The target was dihydrodipicolinate reductase from Rhodobacterales.

Target sequence: MRLSLGLSVLLVTAVPAMAEGWLSPEAFLARVAGKATIVTDAFGDRFGTEHFLPDRRVIWQYTADKSCLFGTWTPQRGAVCYSYDGGLENCLRYRPDGSGLTGVEWNSGVEGETYSLKIIDAPPPNCPGS

Starting nanobody, numbered sequentially along the chain: QVQLQESGGGLVQAGGSLRLSCAASGTIRSLYFIGWYRQAPGKERELVAGIYLRFLREYADSVKSRFTISRDNAKNTVYLQMNSLKPEDTAVYYCAASLRRDDTDTYWGQGTQVTVSS

Structure prediction before any mutation:
Amino acid sequence: MRLSLGLSVLLVTAVPAMAEGWLSPEAFLARVAGKATIVTDAFGDRFGTEHFLPDRRVIWQYTADKSCLFGTWTPQRGAVCYSYDGGLENCLRYRPDGSGLTGVEWNSGVEGETYSLKIIDAPPPNCPGS
Amino acid sequence: QVQLQESGGGLVQAGGSLRLSCAASGTIRSLYFIGWYRQAPGKERELVAGIYLRFLREYADSVKSRFTISRDNAKNTVYLQMNSLKPEDTAVYYCAASLRRDDTDTYWGQGTQVTVSS
Repeated sequence: MRLSLGLSVLLVTAVPAMAEGWLSPEAFLARVAGKATIVTDAFGDRFGTEHFLPDRRVIWQYTADKSCLFGTWTPQRGAVCYSYDGGLENCLRYRPDGSGLTGVEWNSGVEGETYSLKIIDAPPPNCPGS
Repeated sequence: QVQLQESGGGLVQAGGSLRLSCAASGTIRSLYFIGWYRQAPGKERELVAGIYLRFLREYADSVKSRFTISRDNAKNTVYLQMNSLKPEDTAVYYCAASLRRDDTDTYWGQGTQVTVSS
């Protein structure tokens, strides 16, 4: 009858995240506001960085060519939905993953690709001319 | 060379749903573009939904909120979930892919018919 003690110890490390691990958009913002995320795809390739600015503004920068997209995000049914210049969009939901996050594409209830996010303190990027 | 094979088309009543699949013969995660076009009789082929630069989605205004594009990179497959279908959505739907932004080589599937009856 010692099995339940191990589970109790895990509860001591619980953060105020959802029981199933999904962060609300507000909880996600609390972790990333004023910071950046380094985004790595499921194949281990660094894909780009997202910079989180005041007023729900974001700057995405691709790792390969340093090109930037400028946009905003809004909360939609528990997802963080990005809208970038040119009508480009994507929605993700996030859960804690060690000191970072896992992001999963979640567009109108359709699950997509999974990404790993590392939260960093970084200034907004120098974006080259388009 | 990328070969694309669509499936999932058919006849459906207005208000209904269909899910199209496009299986690719090679990896899709690094493509500049993969997505869906449609062509109704007597009309030009038009973009319906696409995934650009591995991440970002674009939709035709006429299908926003009703259609959702998704992909499974491990299966090299892209999907189009079509909800709240209207007779105006009747068309042949084509999967398409491009390797580079300025690449003249666009690869096309053979198409799948979607017919929405009133």

All structures and binding effects described here were predicted by computation, and none was measured.

## Variant 1: L53Q/R57G

With L53Q/R57G, the binder was predicted to bind far less tightly than its parent, the best design so far, which at this point was the starting nanobody. In the parent's CDR2, L53 lay against target Y62, while R57 formed a salt bridge with target E105, hydrogen-bonded to N90 and paired its backbone with that of E89. The variant could not be placed reliably on the target. Losing a hydrophobic contact or a charge pair could each have been costly, but the mutations were not separable here. Neither was retained.

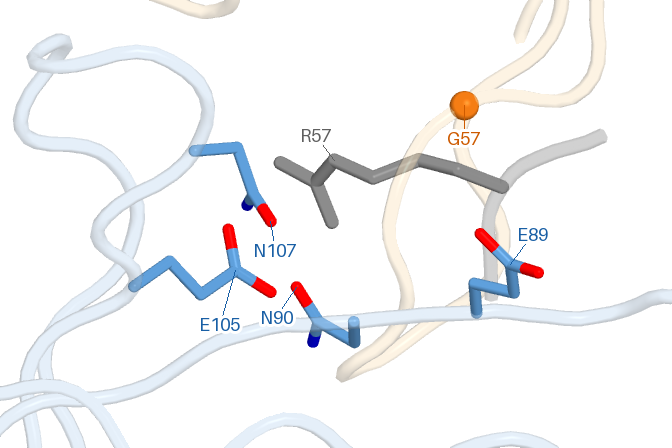
R57G near target E89, N90, E105 and N107, with the old side chain in gray, the new one in orange and target residues in blue. Dashes in these pictures mark polar contacts in a single prediction; the text goes by what most predictions agree on, which may be fewer bonds.

## Variant 2: E58K

Versus the parent, the E58K variant was predicted to be much the stronger binder. E58, in CDR2, had only grazed target G87 and L88, whereas the lysine donated a hydrogen bond to the backbone of G86, in a target loop. A lysine amine suits a backbone carbonyl, and the charge reversal may also have helped on a surface rich in acidic residues. This variant became the parent.

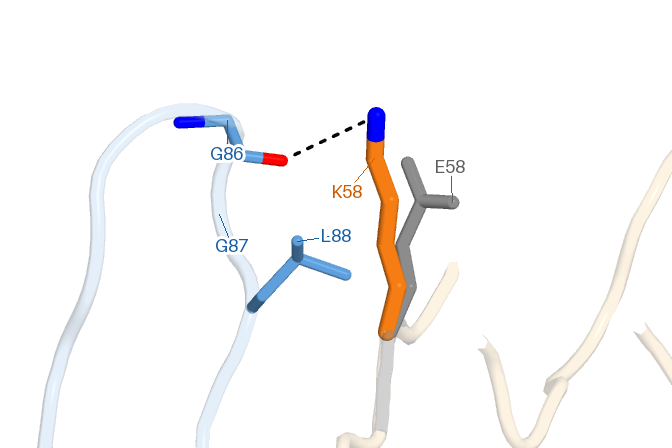
E58K beside target G86, G87 and L88.

## Variant 3: F55L

The F55L variant lost a great deal of predicted affinity. The CDR2 phenylalanine had rested on target F47, L92 and Y115. Leucine still reached F47 and Y115 and kept the backbone hydrogen bond to N90, but exchanged L92 for W60. With the loop in this arrangement, the smaller side chain probably filled the largely aromatic site less well. The parent was kept.

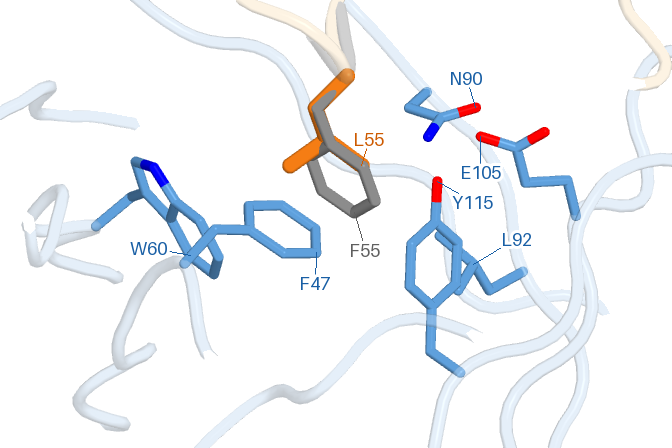
F55L among target F47, W60, N90, L92 and Y115.

## Variant 4: R57T

Introducing R57T sharply decreased the binder's predicted affinity. Threonine preserved the backbone pairing with target E89 and added a hydrogen bond to that backbone, but lost arginine's contacts with N90 and its salt bridge to E105. Elsewhere, binder K64 gained a salt bridge with E89 and binder Y59 stopped touching it. The new interactions apparently could not replace a long, positively charged side chain, and the mutation was dropped.

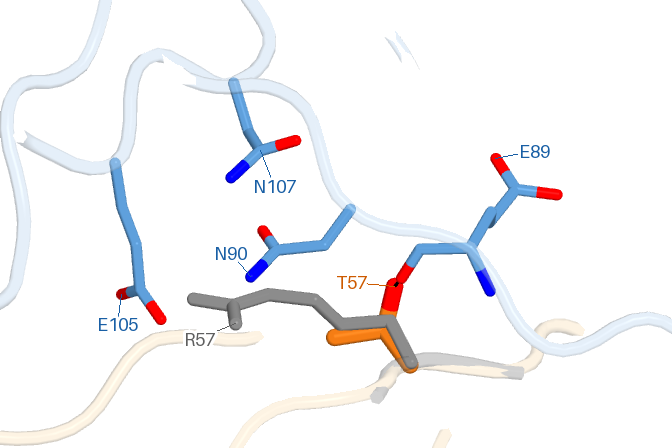
R57T with target E89, N90, E105 and N107.

## Variant 5: S30R

With S30R, the modelled binder appeared to hold the target about as tightly as before. S30, in CDR1, had made no persistent contact, and arginine reached target D45 to form a salt bridge. The contacts did not explain the lack of benefit, although exposed charge pairs often contribute little because water competes for both partners. S30 was retained.

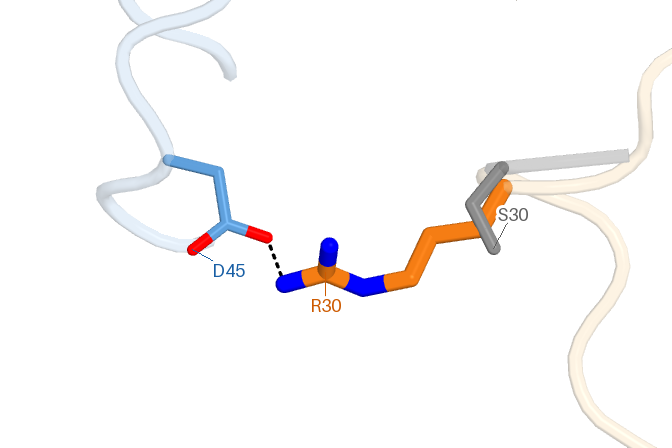
S30R and target D45.

## Variant 6: R57S

Versus the parent, the R57S variant was expected to be by far the weaker binder. Serine kept only the backbone pairing with target E89, giving up the packing on E89 and N90, the hydrogen bond to N90 and the salt bridge with E105. As with threonine, a short, neutral side chain seemed inadequate in this pose, and the parent stood.

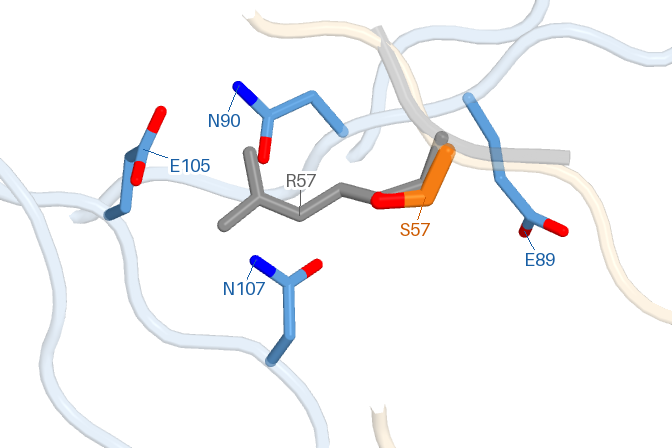
R57S with target E89, N90, E105 and N107.

## Variant 7: L53F

The L53F variant roughly kept its predicted affinity. Like leucine, phenylalanine lay against target Y62 and hydrogen-bonded to it through the backbone. The larger ring found no new partner, which suggested that extra hydrophobic bulk offered little here. The mutation was not carried forward.

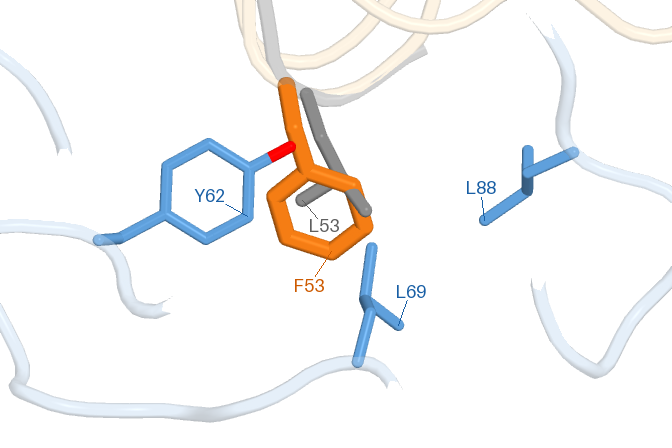
L53F near target Y62, L69 and L88.

## Variant 8: L56R

Introducing L56R greatly reduced the computed affinity. In the parent, this CDR2 leucine sat in a hydrophobic patch formed by target L69, Y84 and L88. No dependable pose emerged for the variant, so the arginine's contacts were unknown. A long, charged side chain was presumably hard to accommodate on that patch, and the mutation was discarded.

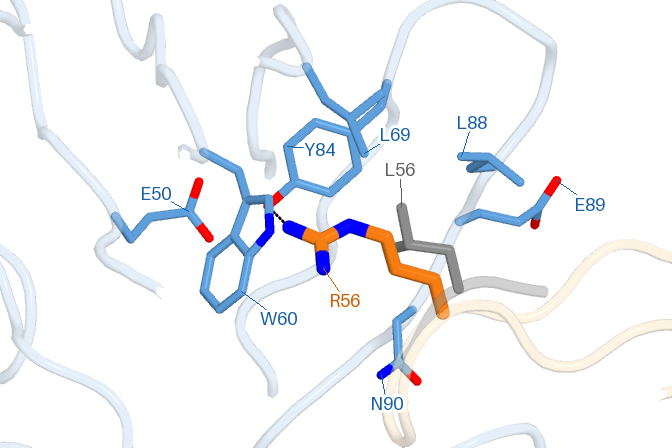
L56R near target W60, L69, Y84 and L88.

## Variant 9: R57K

With R57K, the binder was predicted to bind about as tightly as the parent. Lysine reproduced the backbone pairing with target E89, the packing and hydrogen bond at N90 and the salt bridge with E105, though it no longer packed on E89. Set beside threonine and serine, this implied that reach and positive charge mattered in this pose more than arginine itself. R57 stayed in place.

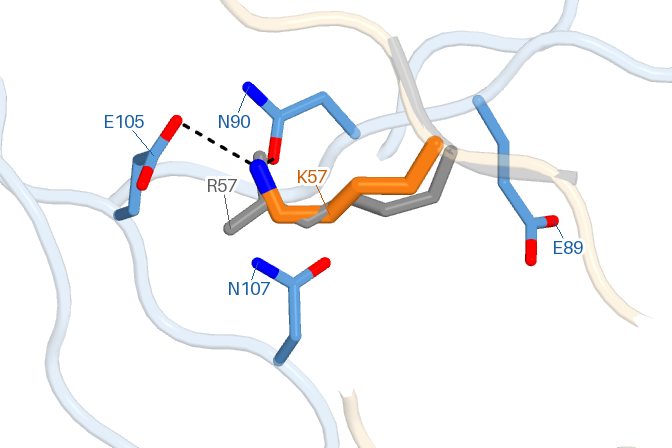
R57K with target E89, N90, E105 and N107.

## Variant 10: F55L/L56G

Versus the parent, the F55L/L56G variant was predicted to be the stronger binder. The pose shifted, and L55 settled on target W60, Y62, L69 and Y84, away from the site that F55 had occupied. It thereby took over part of the patch vacated by L56, while G56 only brushed target L88, E89 and N90. Binder Y32 and L53 now contacted target F47, and binder S30 hydrogen-bonded to D41. In exchange, binder R29 lost its contacts with D41 and F43, and L53 lost its backbone hydrogen bond to Y62.

F55L alone had been strongly unfavorable, so its effect depended on its neighbor. Glycine probably supplied the room and backbone freedom for L55 to move, although L56G was never tested alone. Both mutations entered the parent.

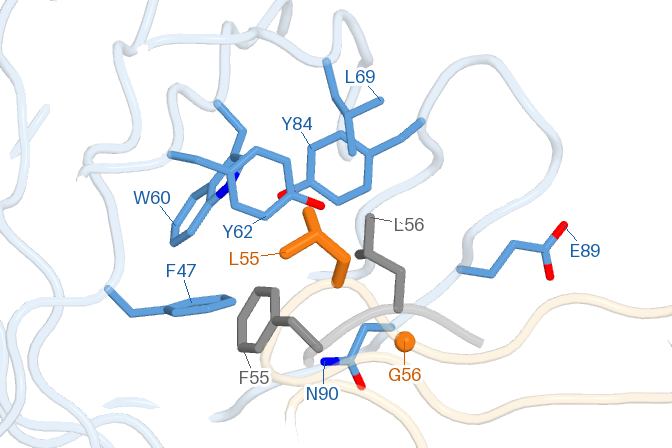
F55L/L56G with target F47, W60, Y62, L69, Y84, E89 and N90.

## Variant 11: R29H/L55Y

The R29H/L55Y variant suffered a large loss of predicted affinity. In CDR1, histidine lay on target F43 in place of arginine's salt bridge with D45. Y55 contacted target F47, W60, Y62 and Y84 and hydrogen-bonded to E50 and Y84, but did not reach L69.

The pose shifted again, restoring earlier contacts from binder L53, R54 and R57 to target Y62, D41 and N90, respectively. Binder S30 lost its bond to D41, and Y32 and L53 left F47. The missing charge at position 29 or the bulkier, more polar residue at 55 could have been responsible, and neither mutation was kept.

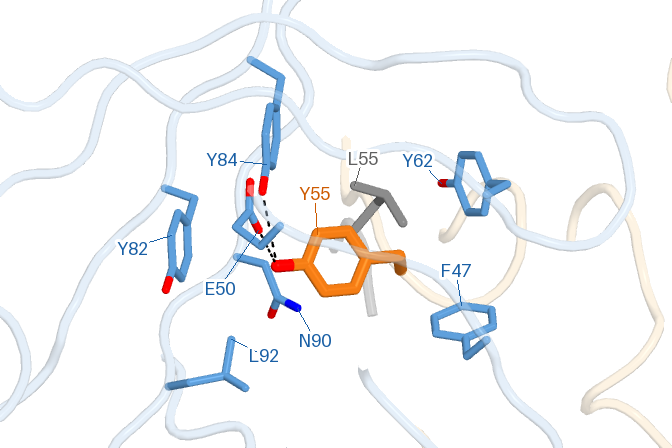
L55Y among target F47, E50, Y62 and Y84.

## Variant 12: R29S

Introducing R29S markedly lowered the predicted affinity. Serine had neither the length nor the charge to replace the salt bridge from R29 to target D45, and the variant yielded no trustworthy pose. This single mutation suggested that R29 helped anchor CDR1 to the target's acidic loop, and that its loss may also have contributed to the preceding result. The parent was unchanged.

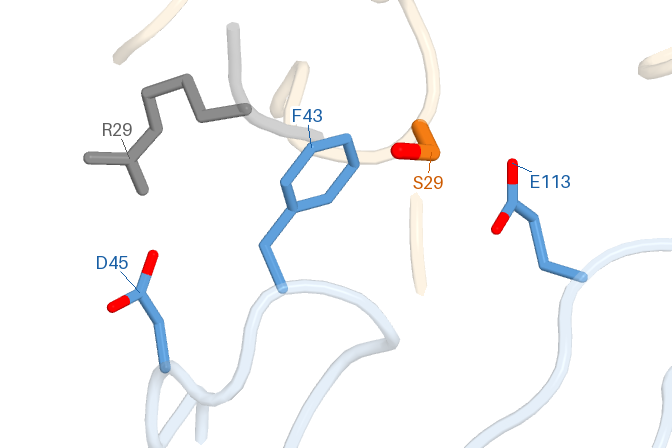
R29S, with the variant laid onto the parent's pose, near target F43, D45 and E113.

## Variant 13: L53Q/G56S

With L53Q/G56S, the binder was expected to bind far less tightly. In the parent, L53 rested on target F47 and Y115, and G56 lay close to L88, E89 and N90. The variant's position on the target was too uncertain to assign contacts. Glutamine may have suited the aromatic surface poorly, or serine may have restricted a loop shape that relied on glycine. Both mutations were set aside.

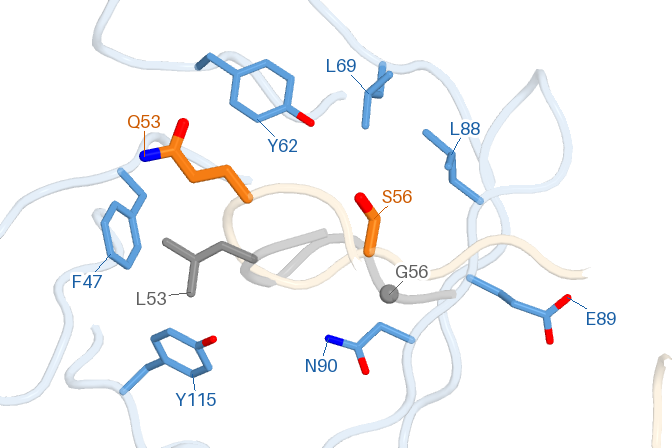
L53Q/G56S near target F47, L88, E89, N90 and Y115.

## Variant 14: Y52F/L53Q

Versus the parent, the Y52F/L53Q variant was predicted to be the weaker binder. F52, in CDR2, lay on target L88 as tyrosine had, while Q53 kept contact with F47 but lost Y115. Binder R29 traded its salt bridge with D45 for packing on F43 and E113, and binder K58 came to rest on G87. The contacts from binder S30 to D41 and Y32 to F47 disappeared.

Every variant containing L53Q had fared worse, which cast suspicion on glutamine, but it had always been paired with another mutation. Neither change was adopted.

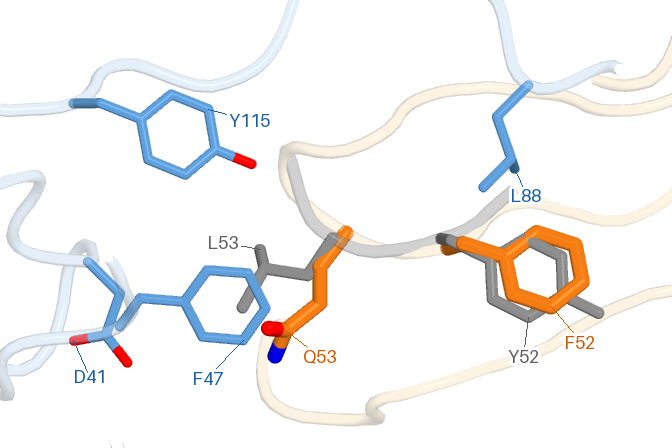
Y52F/L53Q with target D41, F47, L88 and Y115.

## Variant 15: L53K

The L53K variant gained predicted affinity. Leucine had contacted target F47 and Y115, whereas lysine stayed on F47 and extended to D41, packing against it and forming a salt bridge. Binder S30 lost its hydrogen bond to D41, and binder R54 its contact with V39. Lysine probably suited this boundary between aromatic and acidic residues because it combines a hydrocarbon stem with a charged tip, which glutamine lacks. The mutation was retained.

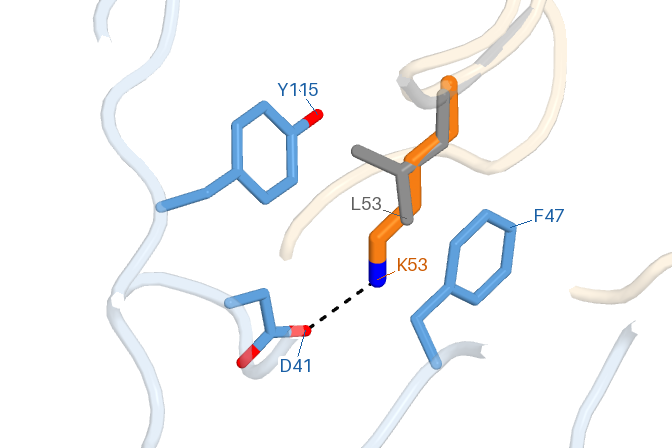
L53K with target D41, F47 and Y115.

## The resulting design and the target's preferences

The best design overall carried L53K/F55L/L56G/E58K. It had a confidently modelled interface and was predicted to bind far more strongly than the starting nanobody.

Final sequence: QVQLQESGGGLVQAGGSLRLSCAASGTIRSLYFIGWYRQAPGKERELVAGIYKRLGRKYADSVKSRFTISRDNAKNTVYLQMNSLKPEDTAVYYCAASLRRDDTDTYWGQGTQVTVSS

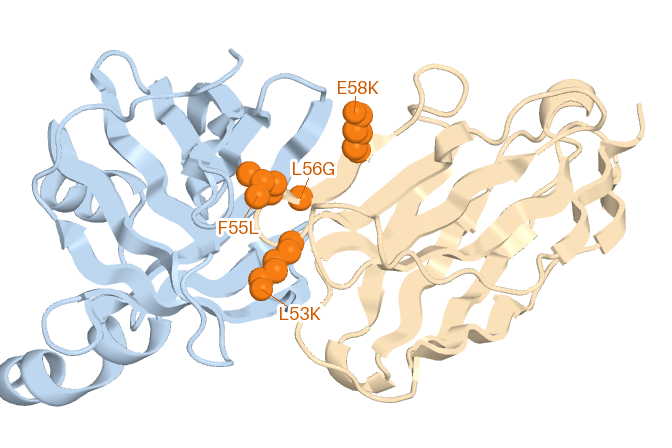
The whole final complex, with the target in pale blue, the binder in pale orange and side chains that differ from the start as orange spheres.

The predictions favored an interface centered on CDR2, with hydrophobic contacts on the target's strands and positive charges facing its acidic residues. Leucine at binder position 55, paired with glycine at 56, covered target W60, Y62, L69 and Y84. Lysine was preferred at 53, spanning F47 and D41, and at 58, reaching the G86 backbone. Arginine at 29 held D45 and F43. A long, basic residue at 57 was favored in the earlier pose, although only its backbone pairing with E89 persisted in the final one.

Other binder contacts were never tested individually. R54 lay across target F47, W60, L92 and Y115 and formed a salt bridge with E50. Y32 and Y52 rested on F47 and L88, respectively, and R101 in CDR3 engaged Y62, D65 and S67.

The predictions argued against short, neutral residues at 29 and, at least in the earlier pose, at 57. They also disfavored arginine at 56, leucine at 55 while 56 remained leucine and, less certainly, glutamine at 53. Positive charge was not rewarded everywhere, since a new salt bridge from position 30 brought no clear predicted gain.